# Fitting a helical minibinder to a DUF1877 family protein

How do you hold on to a surface that is oily in one spot and charged in the next? That was the problem posed by our target, a DUF1877 family protein from Myxococcota. The site mixed hydrophobic side chains with exposed loop backbone and many acidic groups, and burying a polar group costs energy unless it finds a partner.

The target sequence was: MGAGLLKQIIGIYIRMDREEIHRLRDDPEILPKYDPRVAITDGRGIDLGRSWEELGVFLDGGVALPDHGPTVGDQPMPSTDERAAWSYIEPERVVEMAEELTAMRRREFKSRYKVDPEDTQDSLPAARTGGWGNRGAYLYSKLRMLADHFAAAADHGQGMLVRIGERV

The starting binder, 77 residues long, was: SDEDEEVLEKILELIRAFIFMVKREVKQFLKDHPDPDDDNIEEFLRKLKFQYKIFKLQVRDVLDNDDDDDDDDDDDD

In silico complex, binder last:
């Protein structure tokens, strides 16, 4: 009997003031002790589950962009946390990303979800293929969660703390 | 077994993606710093270490997930 949900690698996104993000960056001992579930309960964080990976490929156009974007963050956080990779996004970049994420409407997402095989030939993990179906609608709902969260951060002049790691 | 082949194929896809990302990072680094100093190199390596950490987590997810953890509970209770 597996505990696979407990071992899944998930994406968590926590909107946070620039000053607090920089405090966490400047003290690498804090992040291993940071409990992201508090932020989720307070409405400051969202949990995309495993969708962070497929969304990342989709949002990067299916072409390998090496190390940044709304799903994985822009800047590495120094941390000794072996269960998660932490990163952050400055408030100015959050505004830009919120605009891009919000601009993607359901119709445009649906047309792009049918992945062009040429876009997946560059050794990236292939985007899932198949019709819109339940998986496409589910992924779109996760895109909307991310977009709304980035928009909320932008409205508050906040940055984003990003955690890709073991479910807590 | 067929399950082992699927896991291997997923891991090979991750390796391919990681190599592609490293090649792009090197290309971009040399474009940005045709004569890099020690600080440039240290920052570049820090970014690569972060991406390697992501890669390791992705591999771990594949290895753990192949134990039937991908059924995704559709419990909407």
């Amino acid at each position: 009997m597996g505990a696979g949900l407990l071992k899944q690698i998930i994406g968590i996104y926590i909107r946070m003031d620039r000053e607090e993000i920089h405090r966490l960056r400047d003290d690498p001992e804090i992040l291993p002790k940071y409990d992201p579930r508090v932020a989720i309960t307070d409405g400051r964080g969202i949990d995309l589950g495993r969708s962070w990976e497929e969304l990342g490929v989709f949002l990067d156009g299916g072409v390998a962009l090496p190390d940044h974007g709304p799903t994985v963050g822009d800047q590495p956080m120094p941390s000794t946390d072996e269960r998660a990779a932490w990163s952050y996004i400055e408030p100015e970049r959050v505004v830009e990303m919120a605009e891009e994420l919000t601009a993607m409407r359901r119709r445009e997402f649906k047309s792009r979800y049918k992945v062009d095989p040429e876009d997946t030939q560059d050794s990236l993990p292939a985007a899932r293929t198949g019709g819109w179906g339940n998986r496409g609608a589910y992924l779109y709902s996760k895109l909307r969660m991310l977009a709304d969260h980035f928009a909320a951060a932008a409205d508050h002049g906040q940055g984003m703390l990003v955690r890709i790691g073991e479910r807590v | 077994s067929d399950e082992d082949e699927e896991v291997l194929e997923k891991i090979l896809e991750l390796i391919r993606a990681f190599i592609f990302m490293v090649k792009r990072e090197v290309k971009q680094f040399l474009k940005d710093h045709p004569d890099p100093d020690d600080d440039n190199i240290e920052e570049f390596l820090r970014k690569l270490k972060f991406q390697y950490k992501i890669f390791k987590l992705q591999v771990r997810d594949v290895l753990d997930n192949d134990d039937d953890d991908d059924d995704d509970d559709d419990d909407d209770d």

Its second helix made most of the contacts, lying across the target's I9, W52 and the stretch from A84 to S87. The first helix reached the target loop around D67, and an aspartate-rich tail followed the second.

Every structure and every change in binding here was predicted by computation, and none was confirmed by measurement. In each round, a script made one or more swaps in the parent, meaning the best design up to that point. Swaps always refer to binder residues.

## 1. L57->W

We began with L57->W, which was predicted to reduce affinity sharply. In the parent, this leucine on the second helix rested against the target's I9 and A84. With tryptophan there, no reliable binding pose emerged. An indole ring is much larger than a leucine side chain, so I inferred a poor fit to the available space. We kept the parent.

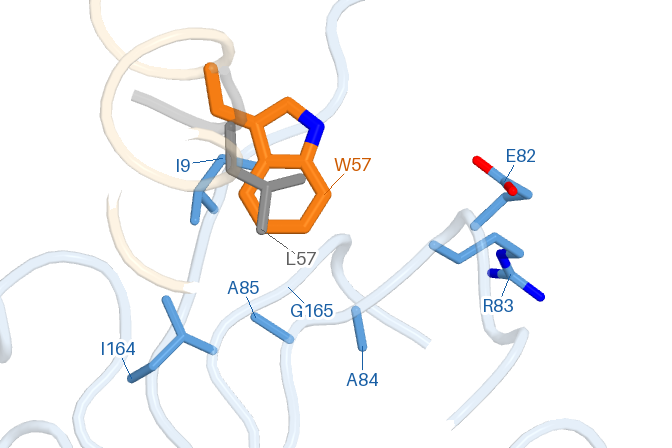
L57->W near target I9, A84, A85 and I164, with the old side chain gray, the new one orange and target residues blue. These views use one predicted model apiece and draw its polar contacts as dashes; the description keeps to bonds found in a majority of the models.

## 2. R24->S

R24->S gave a predicted loss of affinity. The arginine, on the first helix, only grazed the target's V63 and L65, yet the serine variant could not be placed with confidence. Such light contact hardly explained the result, though serine may have lacked the reach and charge that suited this position. Arginine stayed.

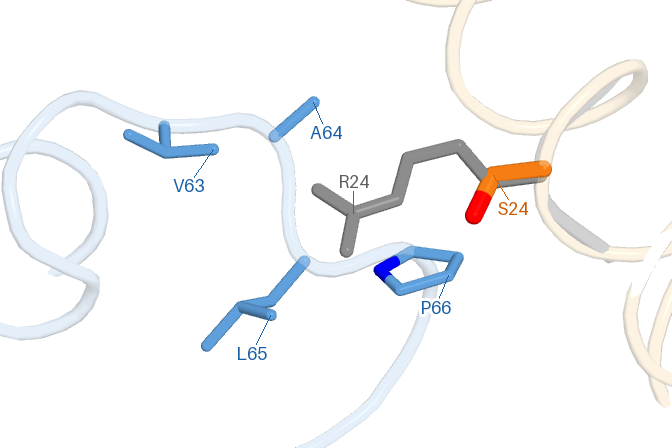
R24->S near target V63, A64, L65 and P66, with the variant laid onto the earlier design's pose.

## 3. D69->L

For D69->L, the model expected binding to hold. This tail aspartate had no lasting contact with the target, and leucine merely brushed the target's L5 and Q8. A hydrophobic side chain pays off when it is buried, and this one apparently buried too little. The swap was not kept.

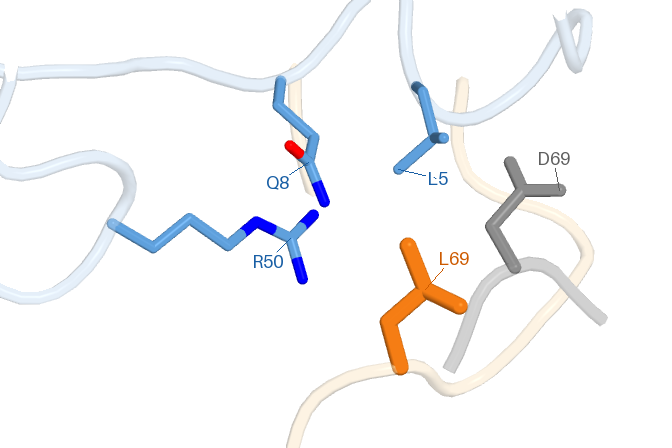
D69->L near target L5, Q8 and R50, with the old binder laid onto the new pose.

## 4. F50->I + D64->E + D70->Y

I called F50->I + D64->E + D70->Y a predicted loser for binding. The binder's F50, on the second helix, had lain against the target's P76, A85, W86 and S87. In the tail, D64 had touched target K7, while D70 had no regular partner. The variant had no trustworthy pose and was dropped. Trading a flat ring for a branched chain was a plausible cause, but the swaps came together, so none could be singled out.

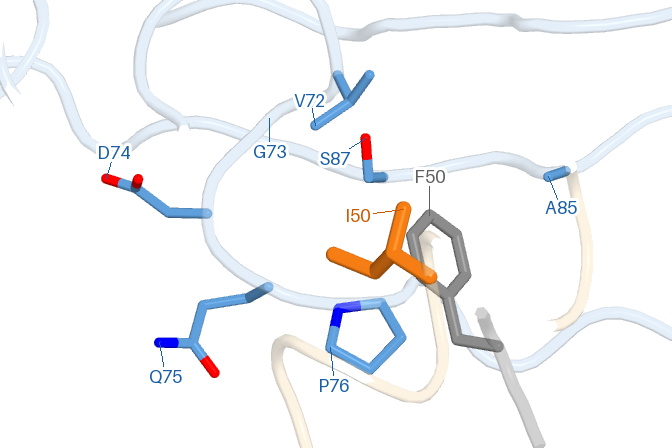
F50->I near target V72, P76, A85 and S87.

## 5. I54->M + Q58->K + R60->F

For I54->M + Q58->K + R60->F, we expected weaker binding than the parent's. All sat on the second helix. The binder's I54 and Q58 had leaned on target W52, Q58 had hydrogen-bonded to target E53, and R60 had formed a salt bridge with target E166.

No convincing pose remained. Phenylalanine cannot make that salt bridge, but the altered shapes beside the target's tryptophan could also have mattered. The parent stood.

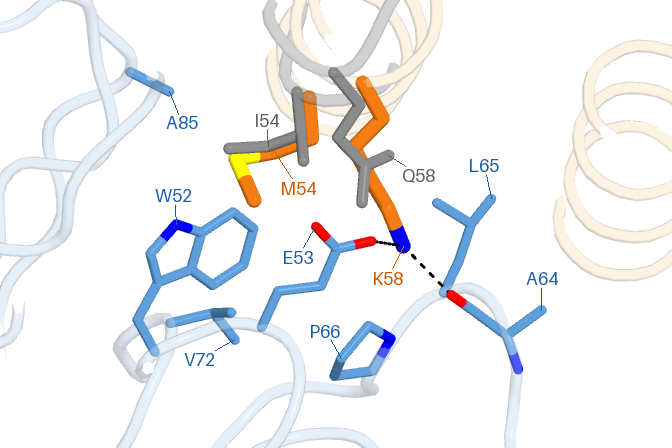
Q58->K and I54->M near target W52, E53, L65 and P66.

## 6. A17->M

Once A17->M was in the sequence, predicted affinity was essentially unchanged. On the first helix, alanine had touched the target's P125, whereas the longer methionine met the target's A64 and L65.

Elsewhere, binder R24 gained a hydrogen bond to the backbone of target L65, and binder L57 picked up target R83. But binder Q58 lost its packing on target W52, and binder D61 lost its salt bridge to target R50. The gains and losses seemed to cancel, and we kept alanine.

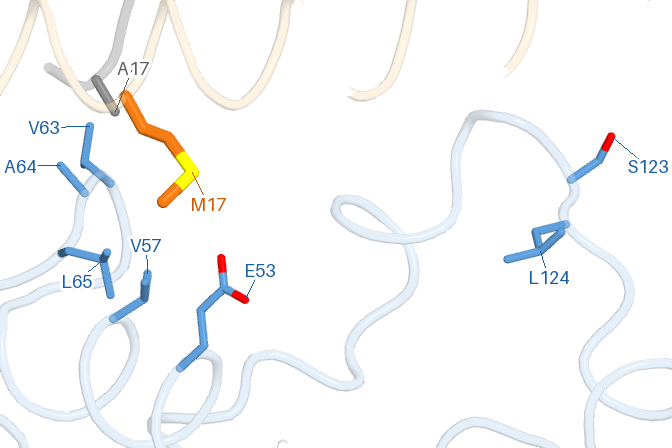
A17->M near target V63, A64, L65 and L124.

## 7. K53->A

K53->A was an affinity-reducing change in the prediction. This lysine on the second helix had hydrogen-bonded to the backbone of the target's D81 and A84 while lying against target A85. Lysine suits such a spot because its carbon chain can pack while its amino group reaches backbone carbonyls. Alanine has neither the length nor the donor, which probably explained why the variant found no dependable pose. Lysine stayed.

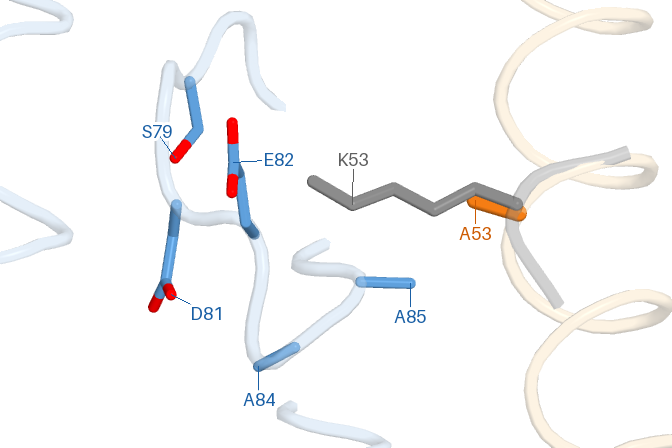
K53->A near target D81, E82, A84 and A85.

## 8. D73->E

D73->E came out at predicted parity. The modelled pose moved, but neither acid held a contact with the target from this far down the tail. Lengthening an unengaged side chain while keeping its charge evidently made little difference, and the parent remained.

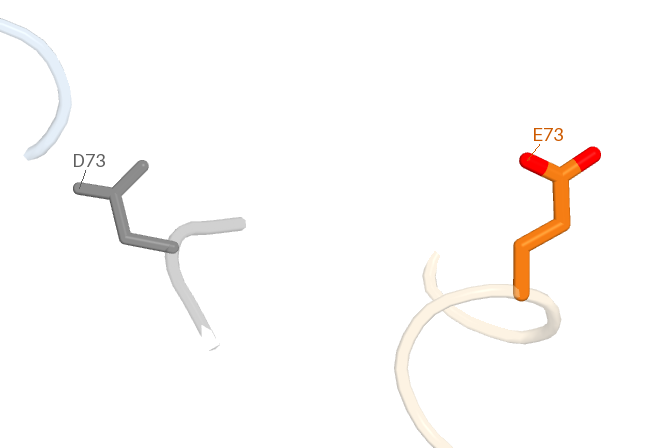
D73->E with the old binder laid onto the new pose and no target residue close enough to draw.

## 9. F20->M + F50->I + Q58->E

For F20->M + F50->I + Q58->E, the model expected binding to fall steeply. The binder's F20, on the first helix, had only skimmed the target's S123 and L124. F50 had covered the patch around target P76, and Q58 had engaged target W52 and E53.

The variant yielded no credible pose and was discarded. Glutamate at 58 may have repelled target E53, and isoleucine at 50 had again appeared in a weaker design, but neither was tested alone.

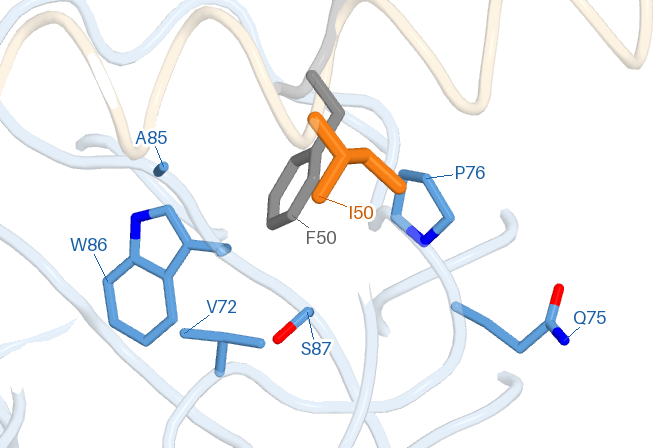
F50->I near target P76, A85, W86 and S87, with the variant laid onto the earlier design's pose.

## 10. E13->R

I called E13->R a predicted winner for binding. Neither side chain made a persistent contact with the target from this spot on the first helix, so direct contacts did not explain the gain. The pose shifted, and making a very acidic binder less negative may have eased its approach to an acidic site. This variant became the parent.

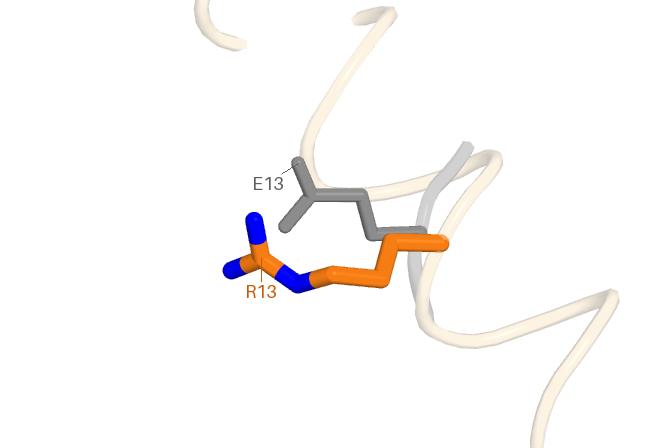
E13->R, with no target residue close enough to draw.

## 11. M21->L

For M21->L, we expected binding on par with the new parent's. Methionine, on the first helix, had just grazed the target's D67, and leucine settled against both L65 and D67 of that loop. Meanwhile, binder K47 lost its contact with target P76, and binder F50 lost target W86. Closer packing on one helix appeared to be offset on the other, so methionine stayed.

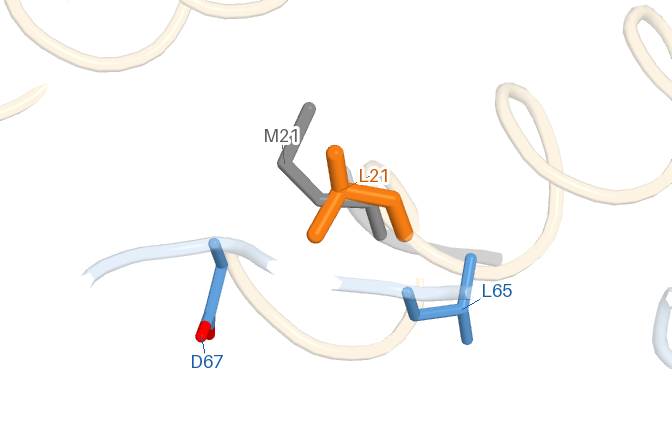
M21->L near target L65 and D67.

## 12. F50->H

With F50->H in the sequence, predicted affinity was higher. Histidine kept phenylalanine's contacts with the target's P76, A85 and W86, but not with S87. The pose moved, and binder F20 came away from target A64.

Those lost contacts could not account for a gain. My guess was that a smaller, more polar ring suited this patch while preserving a flat face that isoleucine would lack. We carried histidine forward.

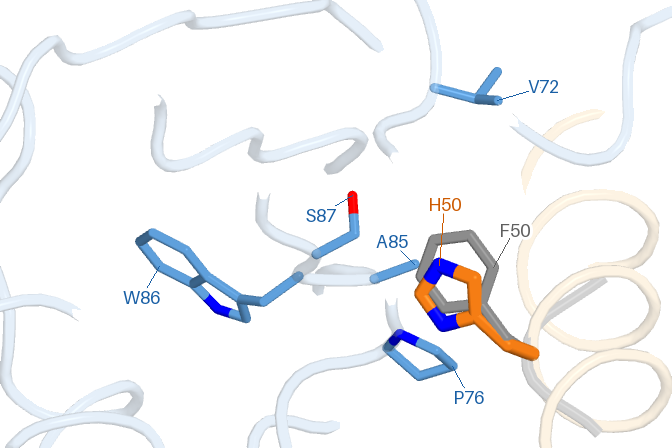
F50->H near target P76, A85, W86 and S87.

## 13. R24->Y

R24->Y was predicted to be a strongly affinity-reducing change. In the current parent, the arginine formed a salt bridge with the target's D60 and a hydrogen bond to the backbone of target L65. Tyrosine kept no stable contact, the pose shifted, and binder A17 lost its packing on target A64.

Serine and tyrosine differ greatly in size, yet both had fared poorly here. That suggested the position needed a long, positively charged hydrogen-bond donor, and we kept arginine.

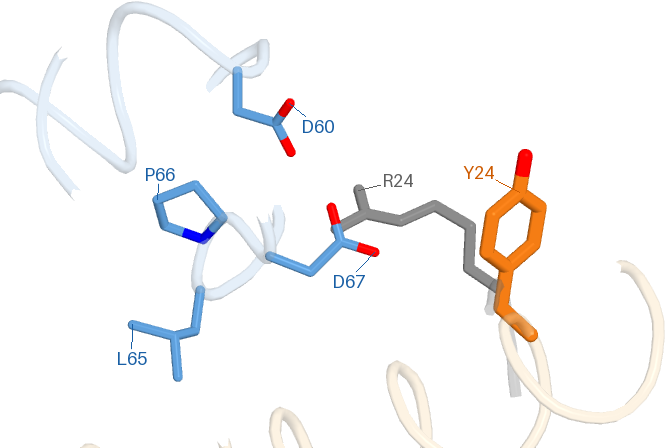
R24->Y near target D60, L65, P66 and D67.

## 14. D68->T

D68->T left us at predicted parity. The pose changed, but neither aspartate nor threonine engaged the target from this tail position. Removing a negative charge was therefore not enough everywhere, a reason for caution about my reading of round 10. The swap was not kept.

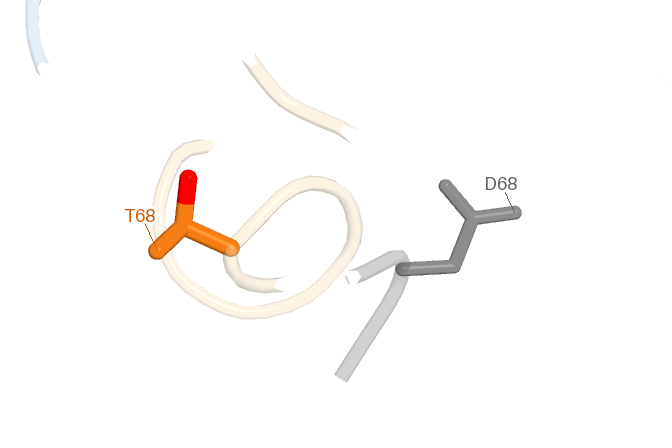
D68->T with the old binder laid onto the new pose and no target residue close enough to draw.

## 15. E9->K + Q28->R + D64->A

For E9->K + Q28->R + D64->A, the model expected binding to rise. On the first helix, position 9 stayed out of contact, while R28 formed a salt bridge with target D67 where glutamine had had no partner. At the start of the tail, the binder's D64 had been only brushing target K7, and alanine now nestled against target L6 and K7.

The pose also shifted, bringing binder L57 onto target A85 and binder Q58 onto target L65. The salt bridge, the closer packing and the reduced negative charge could each have helped, so the credit belonged to the set. All the swaps were carried forward.

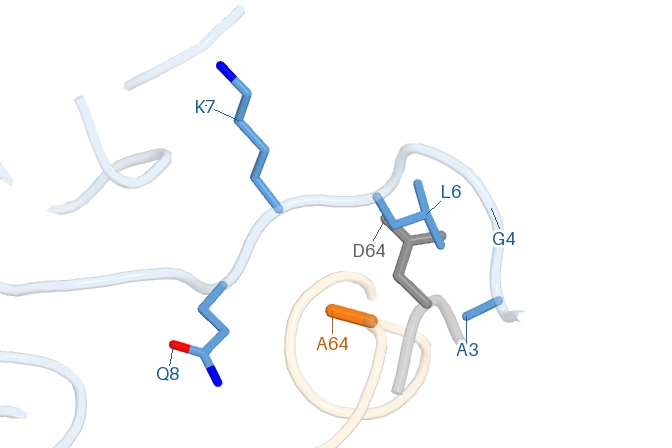
D64->A near target A3, L6, K7 and Q8.

## 16. L57->V

I called L57->V a predicted loser for binding, by a wide margin. Leucine was by now packed against the target's I9, A84 and A85, and the valine variant had no reliable pose. Valine is shorter, branches next to the backbone and is less comfortable in a helix. Since the much larger tryptophan had also done badly, I inferred that leucine's particular size and shape mattered. It stayed.

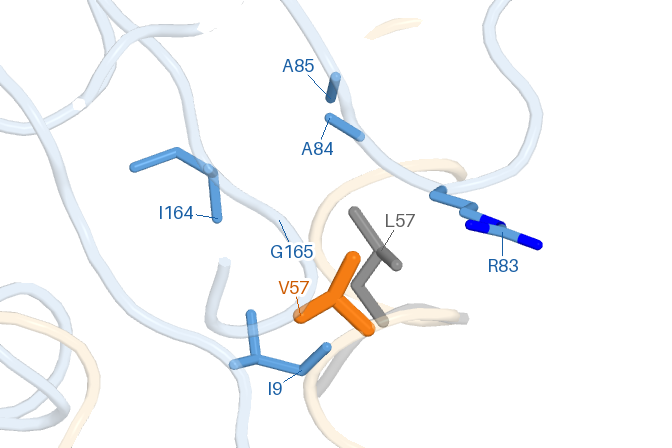
L57->V near target I9, A84, A85 and I164, with the variant laid onto the earlier design's pose.

## What the target asked for

The best design came from round 15 and carried E9->K + E13->R + Q28->R + F50->H + D64->A. It had a confidently modelled interface and was predicted to bind far better than the starting design.

Its sequence was: SDEDEEVLKKILRLIRAFIFMVKREVKRFLKDHPDPDDDNIEEFLRKLKHQYKIFKLQVRDVLANDDDDDDDDDDDD

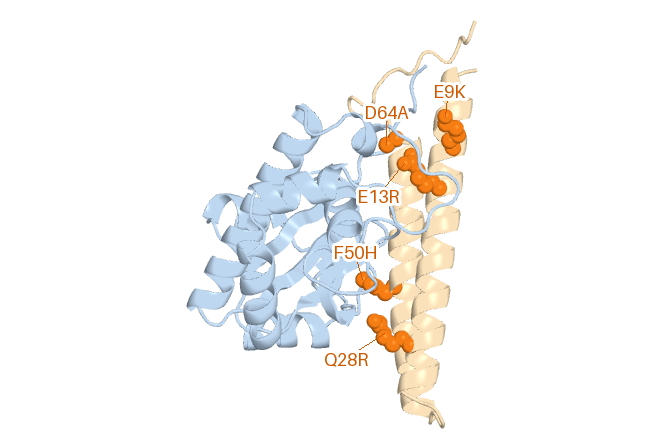
The whole final complex, with the target pale blue, the binder pale orange and side chains that differ from the start as orange spheres.

On the binder's second helix, the predictions favored leucine at 57 against target I9, A84 and A85, lysine at 53 for the backbone of target D81 and A84, and histidine at 50 against target P76 and A85. The binder's I54 and Q58 covered target W52, while its Q58, R60 and D61 paired with target E53, E166 and R50, respectively. None of those residues was tested alone.

On the first helix, the predictions favored arginine at 24, facing target D60 and the L65 backbone, and arginine at 13, for reasons the contacts left open. Arginine at 28, paired with target D67, and alanine at 64, beside target L6 and K7, were supported only as a set with lysine at 9.

The changes to avoid, on these predictions, were a bulkier or shorter side chain at binder position 57 and the loss of the long, basic side chains at 24 and 53. Single swaps farther down the tail offered little. Overall, the predictions favored closely fitted packing, flanked by positive side chains able to reach the target's acids and exposed backbone.